Substitutions in a nanobody designed against YehT

The target is the bacterial probable transcriptional regulatory protein YehT, possibly one domain of it: MSMLTALIADDERLMREQLRAALERVWPELEIVAEARDGGQAVELARAYRPDLAFLDITMPVQSGIAAAMELDGLCPVVFVTAYDQYAIQAFEEGAIDYLLKPVEDDRLARTRQRWQQRAPEAAAPTGSPRCGS

The starting nanobody, numbered sequentially along its chain rather than by an antibody scheme: QVKLEESGGGLVQAGGSLRLSCAASGSVSSIGEIGWFRQAPGKEREFVADINLRKGRIYYADSVKGRFTIYRDNYKNTVYLQMNSLKPEDTAVYYCNAELRYTVDDYWGQGTQVTVSS

Predicted structure:
């Protein structure tokens, strides 16, 4: 059984802890393997850990979450988690799976899990190649 | 490396006030956040208050909101926790914690005892 993995990036520790707690409740098969405080570190850790997806705050210092997501294009899909709603159209135009407003509610996060499952390769299949365009 | 030294704990009657200090030394420019946590006997360590040094954003646990104030002294690399209207349930060892600016690595102080008598 393969383990799903994720990276979280936010320069506020309570926001990372709140998201971790929500994911444990809603998406327990997703293991957080790395945490970052800025977009540059998020890219570095994503390259090192190769997570299945990344949760990025947009307004991080040094490098924004949108800029980090551009560097992650083709490497891992992105969900934005942020206090600001004005970037939602841009985020989906850049190919993000989802755009979540803080504070993240469990039912809203459950919909993110469903959107991931619609994009991911067949998780229950014991063999076979990932689907094209996932 | 970052070193943290807490002070200001003690014994106080319910309704009283104390001010805790967290003095940071060493690589202080590398600190991104400073917060306070507490641990009562037989309980797990719990969050009390936090200040993000770059954004200035402040958070409090619900149990202390309105009674405790976290703030920074621009001259001393020191973060304070002003604790007013203290209750017996605030009795604990209080720890400060500094999380680094670019990583989630953190440093803990050794703690200071706060005892609130009824």
């Amino acid at each position: 059984m393969s383990m799903l993995t994720a990276l979280i990036a936010d320069d506020e520790r309570l926001m990372r802890e709140q998201l971790r707690a929500a994911l444990e409740r809603v998406w327990p098969e997703l293991e957080i393997v790395a945490e970052a405080r800025d977009g540059g570190q998020a890219v570095e850790l994503a390259r090192a850990y190769r997570p299945d997806l990344a949760f990025l705050d947009i307004t991080m210092p040094v490098q924004s979450g949108i800029a980090a997501a551009m560097e992650l294009d083709g490497l891992c899909p992105v969900v934005f988690v942020t206090a600001y709603d004005q970037y939602a159209i841009q985020a989906f135009e850049e190919g993000a799976i989802d755009y979540l407003l803080k504070p993240v509610e469990d039912d809203r996060l459950a919909r993110t899990r469903q959107r991931w499952q619609q994009r991911a390769p067949e998780a229950a299949a014991p063999t076979g190649s990932p689907r094209c365009g996932s | 490396q970052v070193k943290l030294e807490e002070s200001g704990g003690g014994l106080v009657q319910a309704g009283g006030s104390l001010r805790l200090s967290c003095a940071a030394s060493g690589s202080v420019s590398s600190i991104g956040e400073i917060g306070w946590f507490r641990q009562a006997p037989g309980k797990e360590r719990e969050f009390v208050a936090d200040i993000n040094l770059r954004k200035g954003r402040i958070y409090y646990a619900d149990s202390v909101k309105g009674r405790f104030t976290i703030y920074r002294d621009n001259y001393k690399n020191t973060v304070y926790l002003q604790m007013n209207s203290l209750k017996p349930e605030d009795t604990a060892v209080y720890y400060c914690n500094a999380e680094l600016r670019y990583t989630v690595d953190d440093y803990w102080g050794q703690g200071t005892q706060v005892t609130v008598s009824s």

All structures and binding effects described here are computed, not measured.

The first mutant changes two binder residues in CDR3, Asn97 to Glu and Leu100 to Gln. Neither has contacts we can assign, because the starting design cannot be placed reliably on the target. Computed binding goes down. The mutant is no easier to place, so there is no structural explanation.

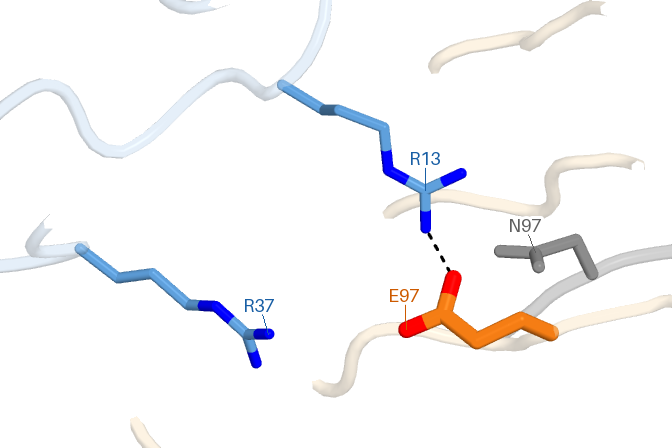
Asn97 to Glu near target Arg13 and Arg37, with the old side chain gray, the new one orange and target residues blue. Only one of the repeated predictions is pictured each time, with dashes for its possible hydrogen bonds; a bond that most other predictions lack is treated as absent in the text.

In CDR2 of the starting design, where contacts are equally uncertain, the next substitution is Asn52 to Asp. This is a predicted loss. It adds negative charge with little change of shape, but without a dependable complex we cannot say what that charge meets.

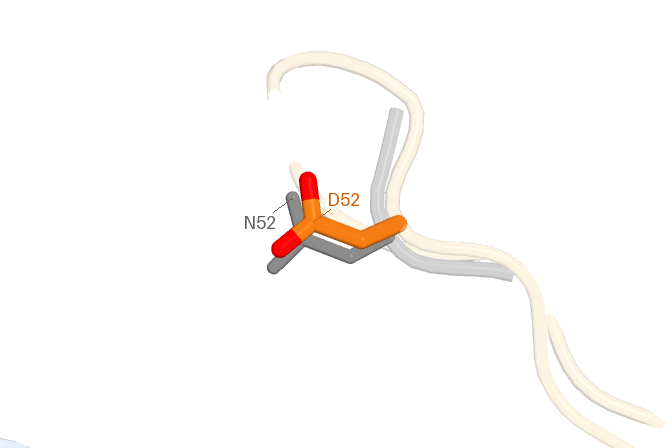
Asn52 to Asp, with the old binder laid onto the new pose and no target residue close enough to draw.

Another CDR2 mutant combines Asn52 to Tyr with Arg57 to Ser, again at positions with no known partners. Computed binding falls. The docking remains unsettled, and the two effects cannot be separated.

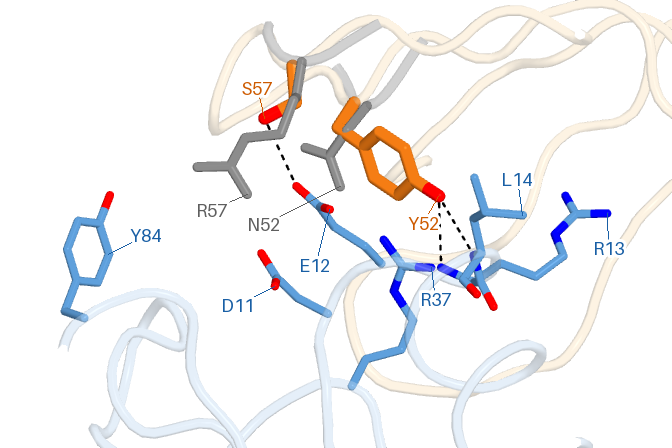
Asn52 to Tyr and Arg57 to Ser, with target residues including Asp11, Glu12, Arg13 and Leu14.

Next come Arg54 to Phe and Arg57 to His, replacing two CDR2 arginines whose contacts are undefined. The result is a predicted gain, and this becomes the best design so far. There is now a credible complex, in which Phe54 rests against target Met60 and Pro61, while His57 lies against target Glu12 and hydrogen bonds to it. An aromatic ring plausibly suits that nonpolar patch better than a flexible, charged arginine, though the pair must share the credit.

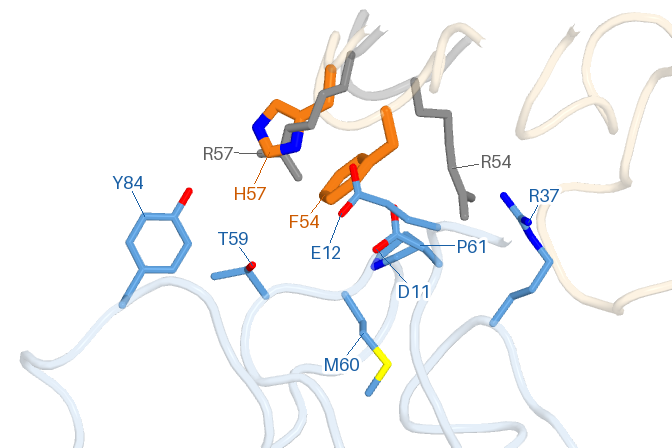
Arg54 to Phe and Arg57 to His, with target residues including Glu12, Met60 and Pro61.

On that background, Gly32 to Ala in CDR1 accompanies His57 to Arg. The glycine only grazes target Arg37, and the histidine has its hydrogen bond to target Glu12. Computed binding goes down. Ala32 adds no real contact, and although Arg57 forms a salt bridge with Glu12, binder Phe54 loses target Pro61 and binder Lys55 loses its salt bridge to target Asp57. Either substitution may have shifted CDR2, costing more than the new ion pair returns.

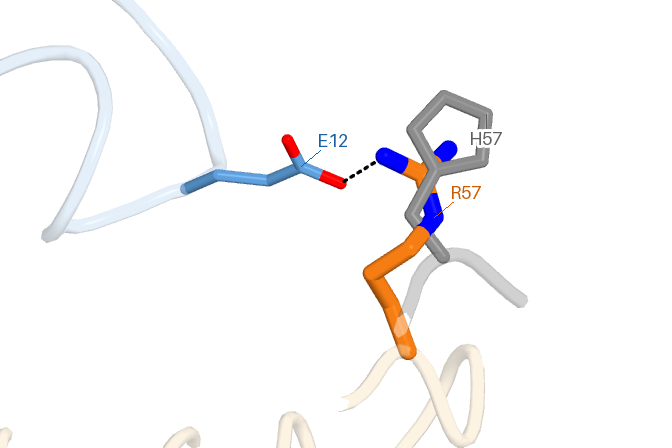
His57 to Arg beside target Glu12.

The following mutant carries Glu99 to Gln and Tyr102 to Val in CDR3. Glu99 lies against target Arg13 and Arg37 and forms salt bridges with target Arg16 and Arg37, while Tyr102 touches target Val62. Computed binding is essentially unchanged, and neither substitution is kept. Gln99 hydrogen bonds to the arginines in place of the salt bridges, and the backbone of Val102 reaches target Gln41. Elsewhere two salt bridges appear and two backbone hydrogen bonds go, so the changes may simply cancel.

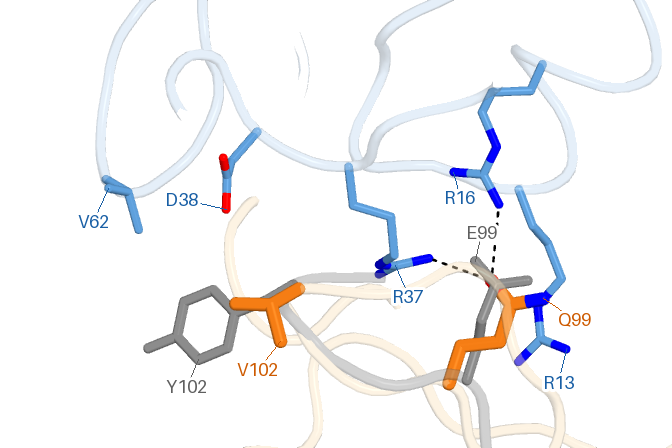
Glu99 to Gln and Tyr102 to Val, with target Arg13, Arg16, Arg37, Asp38 and Val62.

Asn52 to Pro is then paired with Leu100 to Ile. Asn52 hydrogen bonds to the side chain and backbone of target Asp11 and touches target Glu12, and Leu100 bonds to target Arg37 through its backbone. The predicted loss is large, and no reliable complex survives. Proline cannot donate hydrogen bonds and restricts the loop, which makes it a likely cause, although branched isoleucine could also disturb CDR3.

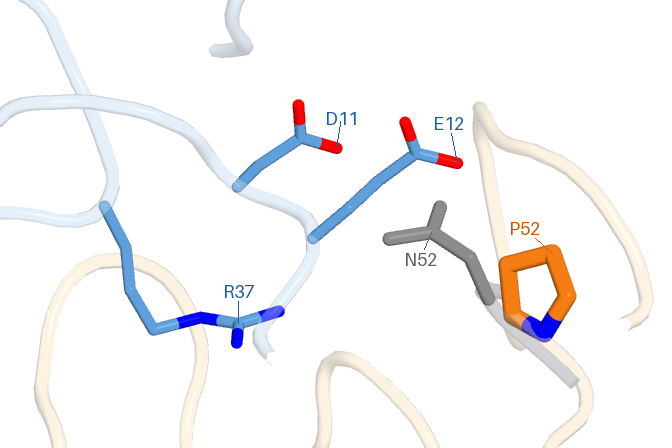
Asn52 to Pro, laid onto the earlier design's pose, with target Asp11, Glu12 and Arg37.

Two CDR3 side chains shrink in the next mutant, Arg101 to Ser and Thr103 to Ser. Arg101 makes a backbone hydrogen bond to target Arg37, which Thr103 only brushes. Computed binding goes up, and both serines join the best design so far. The contacts do not explain it: the serines hardly reach the target, binder Glu33 loses a salt bridge to target Arg13, and binder Tyr102 leaves target Val62. Removing a positive charge near Arg37 may help, but that is conjecture.

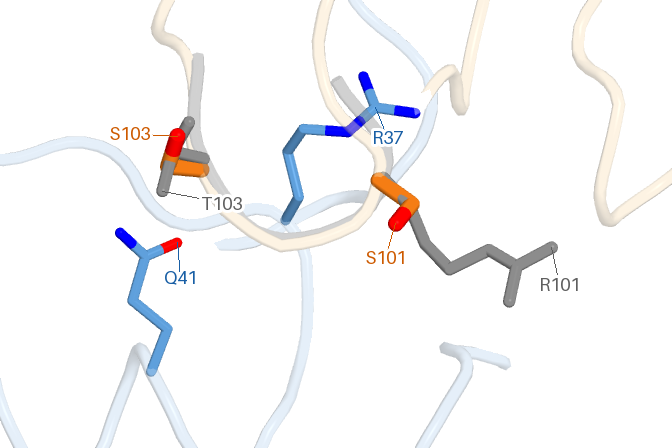
Arg101 to Ser and Thr103 to Ser near target Arg37 and Gln41.

Lys55 to Tyr in CDR2 comes with Val104 to Glu in CDR3. Lys55 forms salt bridges with target Asp10, Asp11, Glu12 and Asp57 and hydrogen bonds to the backbone of target Thr59, despite the like charge of target Lys102 nearby. Val104 sits against target Glu35. Computed binding drops sharply, and the model can no longer place the binder with confidence. Both substitutions look unfavorable, since one takes a cation out of an acidic cluster and the other puts an acid beside an acid.

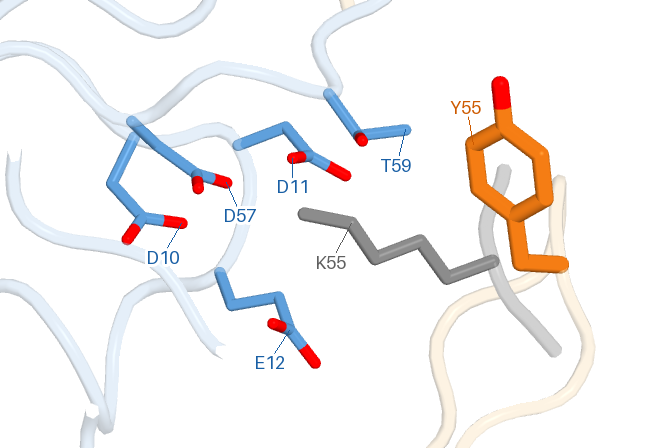
Lys55 to Tyr, laid onto the earlier design's pose, with target Asp10, Asp11, Glu12, Asp57 and Thr59.

Glu99 to Pro and Leu100 to Thr alter the neighbors that face the target's arginines, the first with salt bridges to Arg16 and Arg37, the second with its backbone bond to Arg37. A large predicted loss follows, leaving no trustworthy pose. Since Gln99 was tolerated in an earlier pair, losing the charge is probably not the whole story. Proline also removes side-chain hydrogen bonding and may distort the loop, perhaps along with threonine.

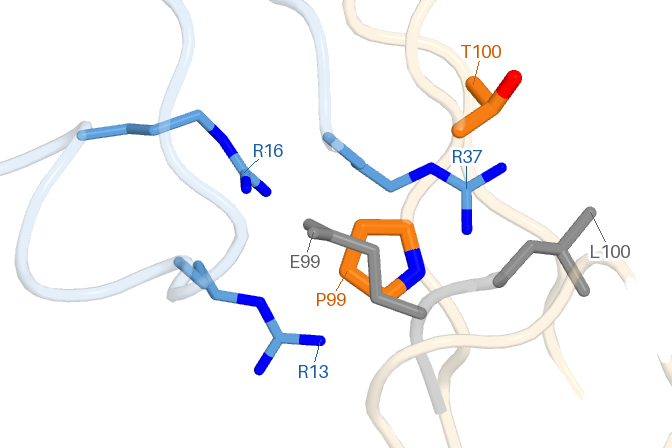
Glu99 to Pro and Leu100 to Thr, with target Arg13, Arg16 and Arg37.

The next pair is Glu33 to Leu in CDR1 and His57 to Lys. Glu33 nestles among target Glu12, Arg13 and Arg37, hydrogen bonding to the Arg13 backbone and forming a salt bridge with Arg37. His57 hydrogen bonds to target Glu12. Computed binding falls steeply, and the complex becomes uncertain. Leucine can make neither of the glutamate's polar bonds, a plausible cause, but the lysine may contribute, as the mutant restoring Arg57 also lost ground.

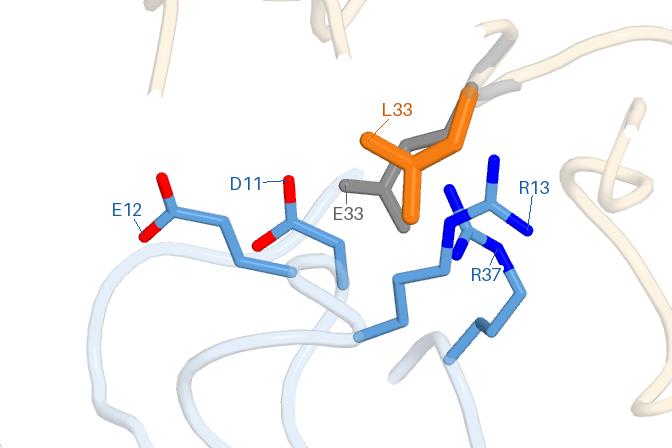
Glu33 to Leu, laid onto the earlier design's pose, with target Asp11, Glu12, Arg13 and Arg37.

Tyr59 to Arg is a single substitution in CDR2. The tyrosine hydrogen bonds to target Glu12 and lies across Glu12, Leu14 and Met15. The outcome is a predicted loss. Arg59 gains a salt bridge to Glu12 and still touches Leu14 and Met15, but binder Glu33 loses its packing on target Arg13 and Arg37 and its salt bridge to the latter. Despite new CDR3 contacts, the binder seems to sit less well without the ring.

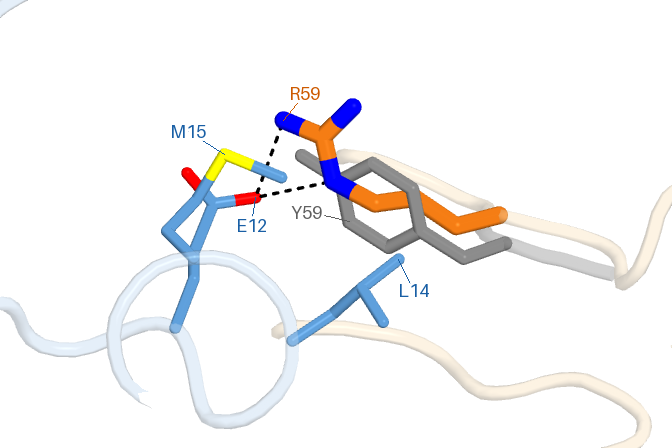
Tyr59 to Arg, with target Glu12, Leu14 and Met15.

Asn52 to Thr replaces the side chain that hydrogen bonds to target Asp11 and leans on target Glu12. Computed binding rises, making this the best design so far. Thr52 hydrogen bonds to Glu12 instead. Binder Glu33 recovers its salt bridge to target Arg13 and binder Phe54 adds contact with Asp11, although binder Lys55 gives up its salt bridge to Glu12. A compact, neutral hydrogen-bond donor probably fits this acidic loop well, consistent with the earlier losses for mutants containing Asp, Tyr or Pro here.

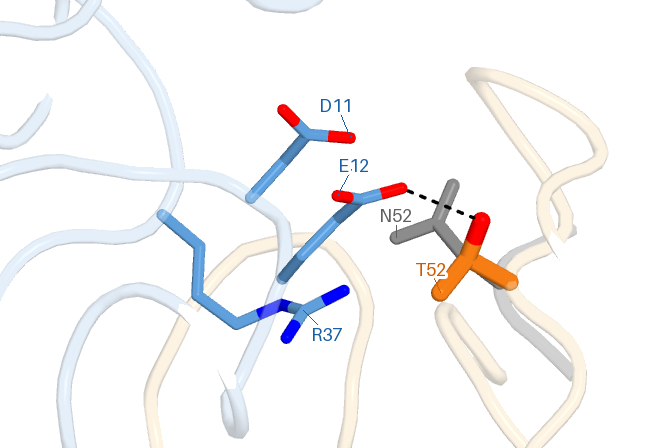
Asn52 to Thr, with target Asp11, Glu12 and Arg37.

With Thr52 in place, Asp50 to Ser and Tyr59 to Leu are made together in CDR2. Asp50 has a salt bridge to target Arg13, and Tyr59 covers target Glu12, Leu14 and Met15. This brings a large predicted loss. Ser50 makes no lasting contact, while Leu59 touches the same three residues without the hydrogen bond. Binder Glu33 also loses its salt bridge to Arg13, and binder Thr52 its bond to Glu12. Binder Glu99 and Asp106 now pair with Arg13, but apparently cannot compensate.

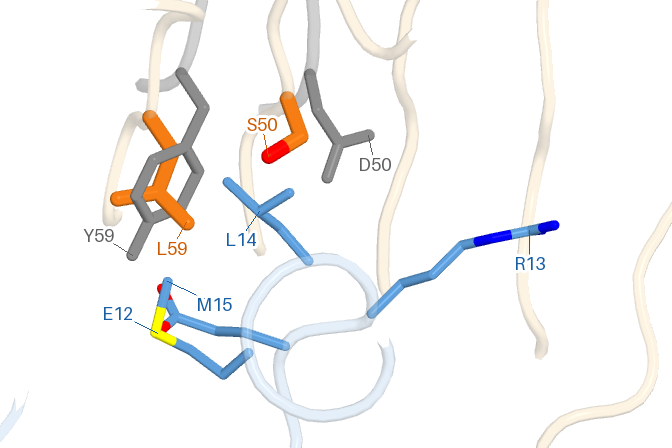
Tyr59 to Leu and Asp50 to Ser, with target Glu12, Arg13, Leu14 and Met15.

Tyr59 to Val, on its own, shortens the side chain spanning target Glu12, Leu14 and Met15. Computed binding goes down a long way. Valine reaches only Leu14, binder Thr52 loses its hydrogen bond to Glu12, and binder Phe54 comes away from target Asp11 and Thr59. The large side chain appears to support the seating of the rest of CDR2.

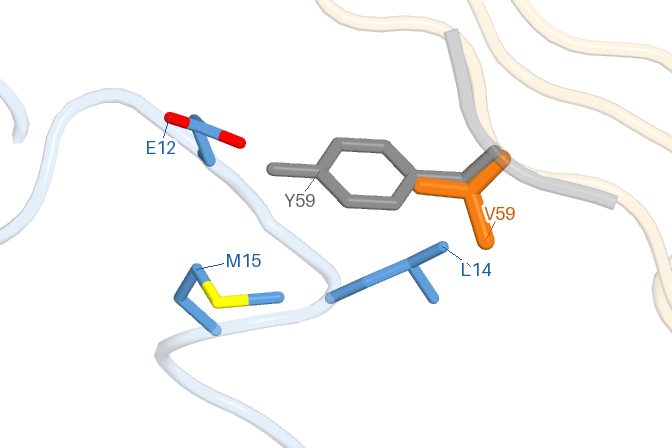
Tyr59 to Val, with target Glu12, Leu14 and Met15.

Tyr59 to Phe removes only the hydroxyl from the side chain that hydrogen bonds to target Glu12. Computed binding holds about level, and tyrosine stays. Phe59 lacks the bond but still covers target Glu12, Leu14 and Met15. Taken with the Arg, Leu and Val mutants, this suggests that the aromatic ring matters much more than the hydroxyl.

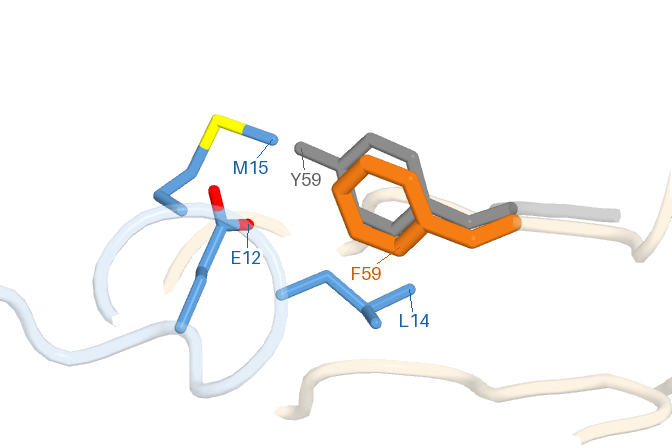
Tyr59 to Phe, with target Glu12, Leu14 and Met15.

Glu33 to Arg is combined with Leu100 to Met. Glu33 now has salt bridges to both target Arg13 and Arg37, and Leu100 keeps its backbone bond to Arg37. The predicted loss is severe, with no convincing placement of the binder. An arginine between two target arginines should be repelled, although a contribution from methionine cannot be excluded.

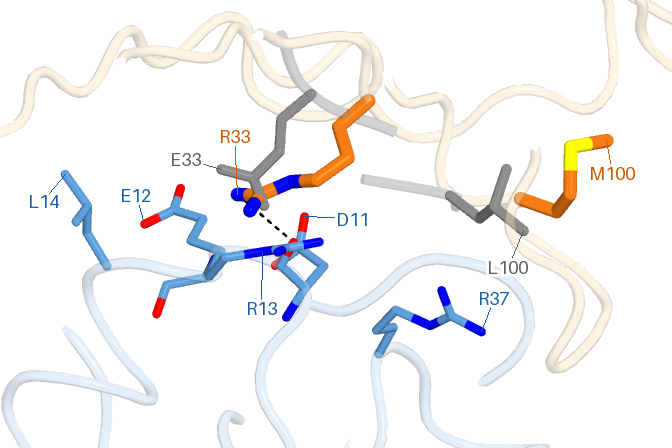
Glu33 to Arg and Leu100 to Met, with target residues including Glu12, Arg13 and Arg37.

The best design overall carries Asn52 to Thr, Arg54 to Phe, Arg57 to His, Arg101 to Ser and Thr103 to Ser. Its computed binding is far above that of the start, and its interface is modelled with confidence.

The final sequence: QVKLEESGGGLVQAGGSLRLSCAASGSVSSIGEIGWFRQAPGKEREFVADITLFKGHIYYADSVKGRFTIYRDNYKNTVYLQMNSLKPEDTAVYYCNAELSYSVDDYWGQGTQVTVSS

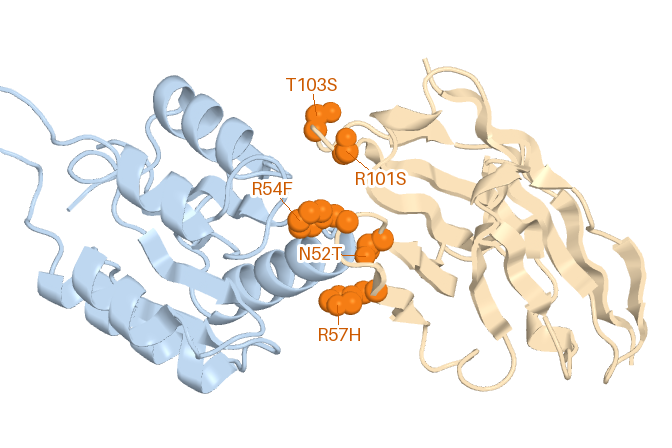
The whole final complex, with the target pale blue, the binder pale orange and the side chains that differ from the start as orange spheres.

The predictions favor a binder that complements two neighboring charged regions. The target's Arg13, Arg16 and Arg37 are met by acids at binder positions 33, 50 and 99, though 99 may accept glutamine, and by the backbone of Leu100. The target's Asp10, Asp11 and Asp57 are met by binder Lys55, and its Glu12 by compact hydrogen-bonding side chains, Thr52 and His57. Aromatic rings suit the nonpolar patches, with binder Phe54 on target Met60 and Pro61 and Tyr or Phe at binder position 59 on target Leu14 and Met15. Serines serve at the peripheral binder positions 101 and 103.

The predictions argue against losing the ring at binder position 59, and against assuming that an extra salt bridge to target Glu12 will help. They also disfavor removing the charges at binder positions 33, 50 and 55, placing proline at 52 or 99, and replacing Leu100, although those warnings all rest on paired substitutions.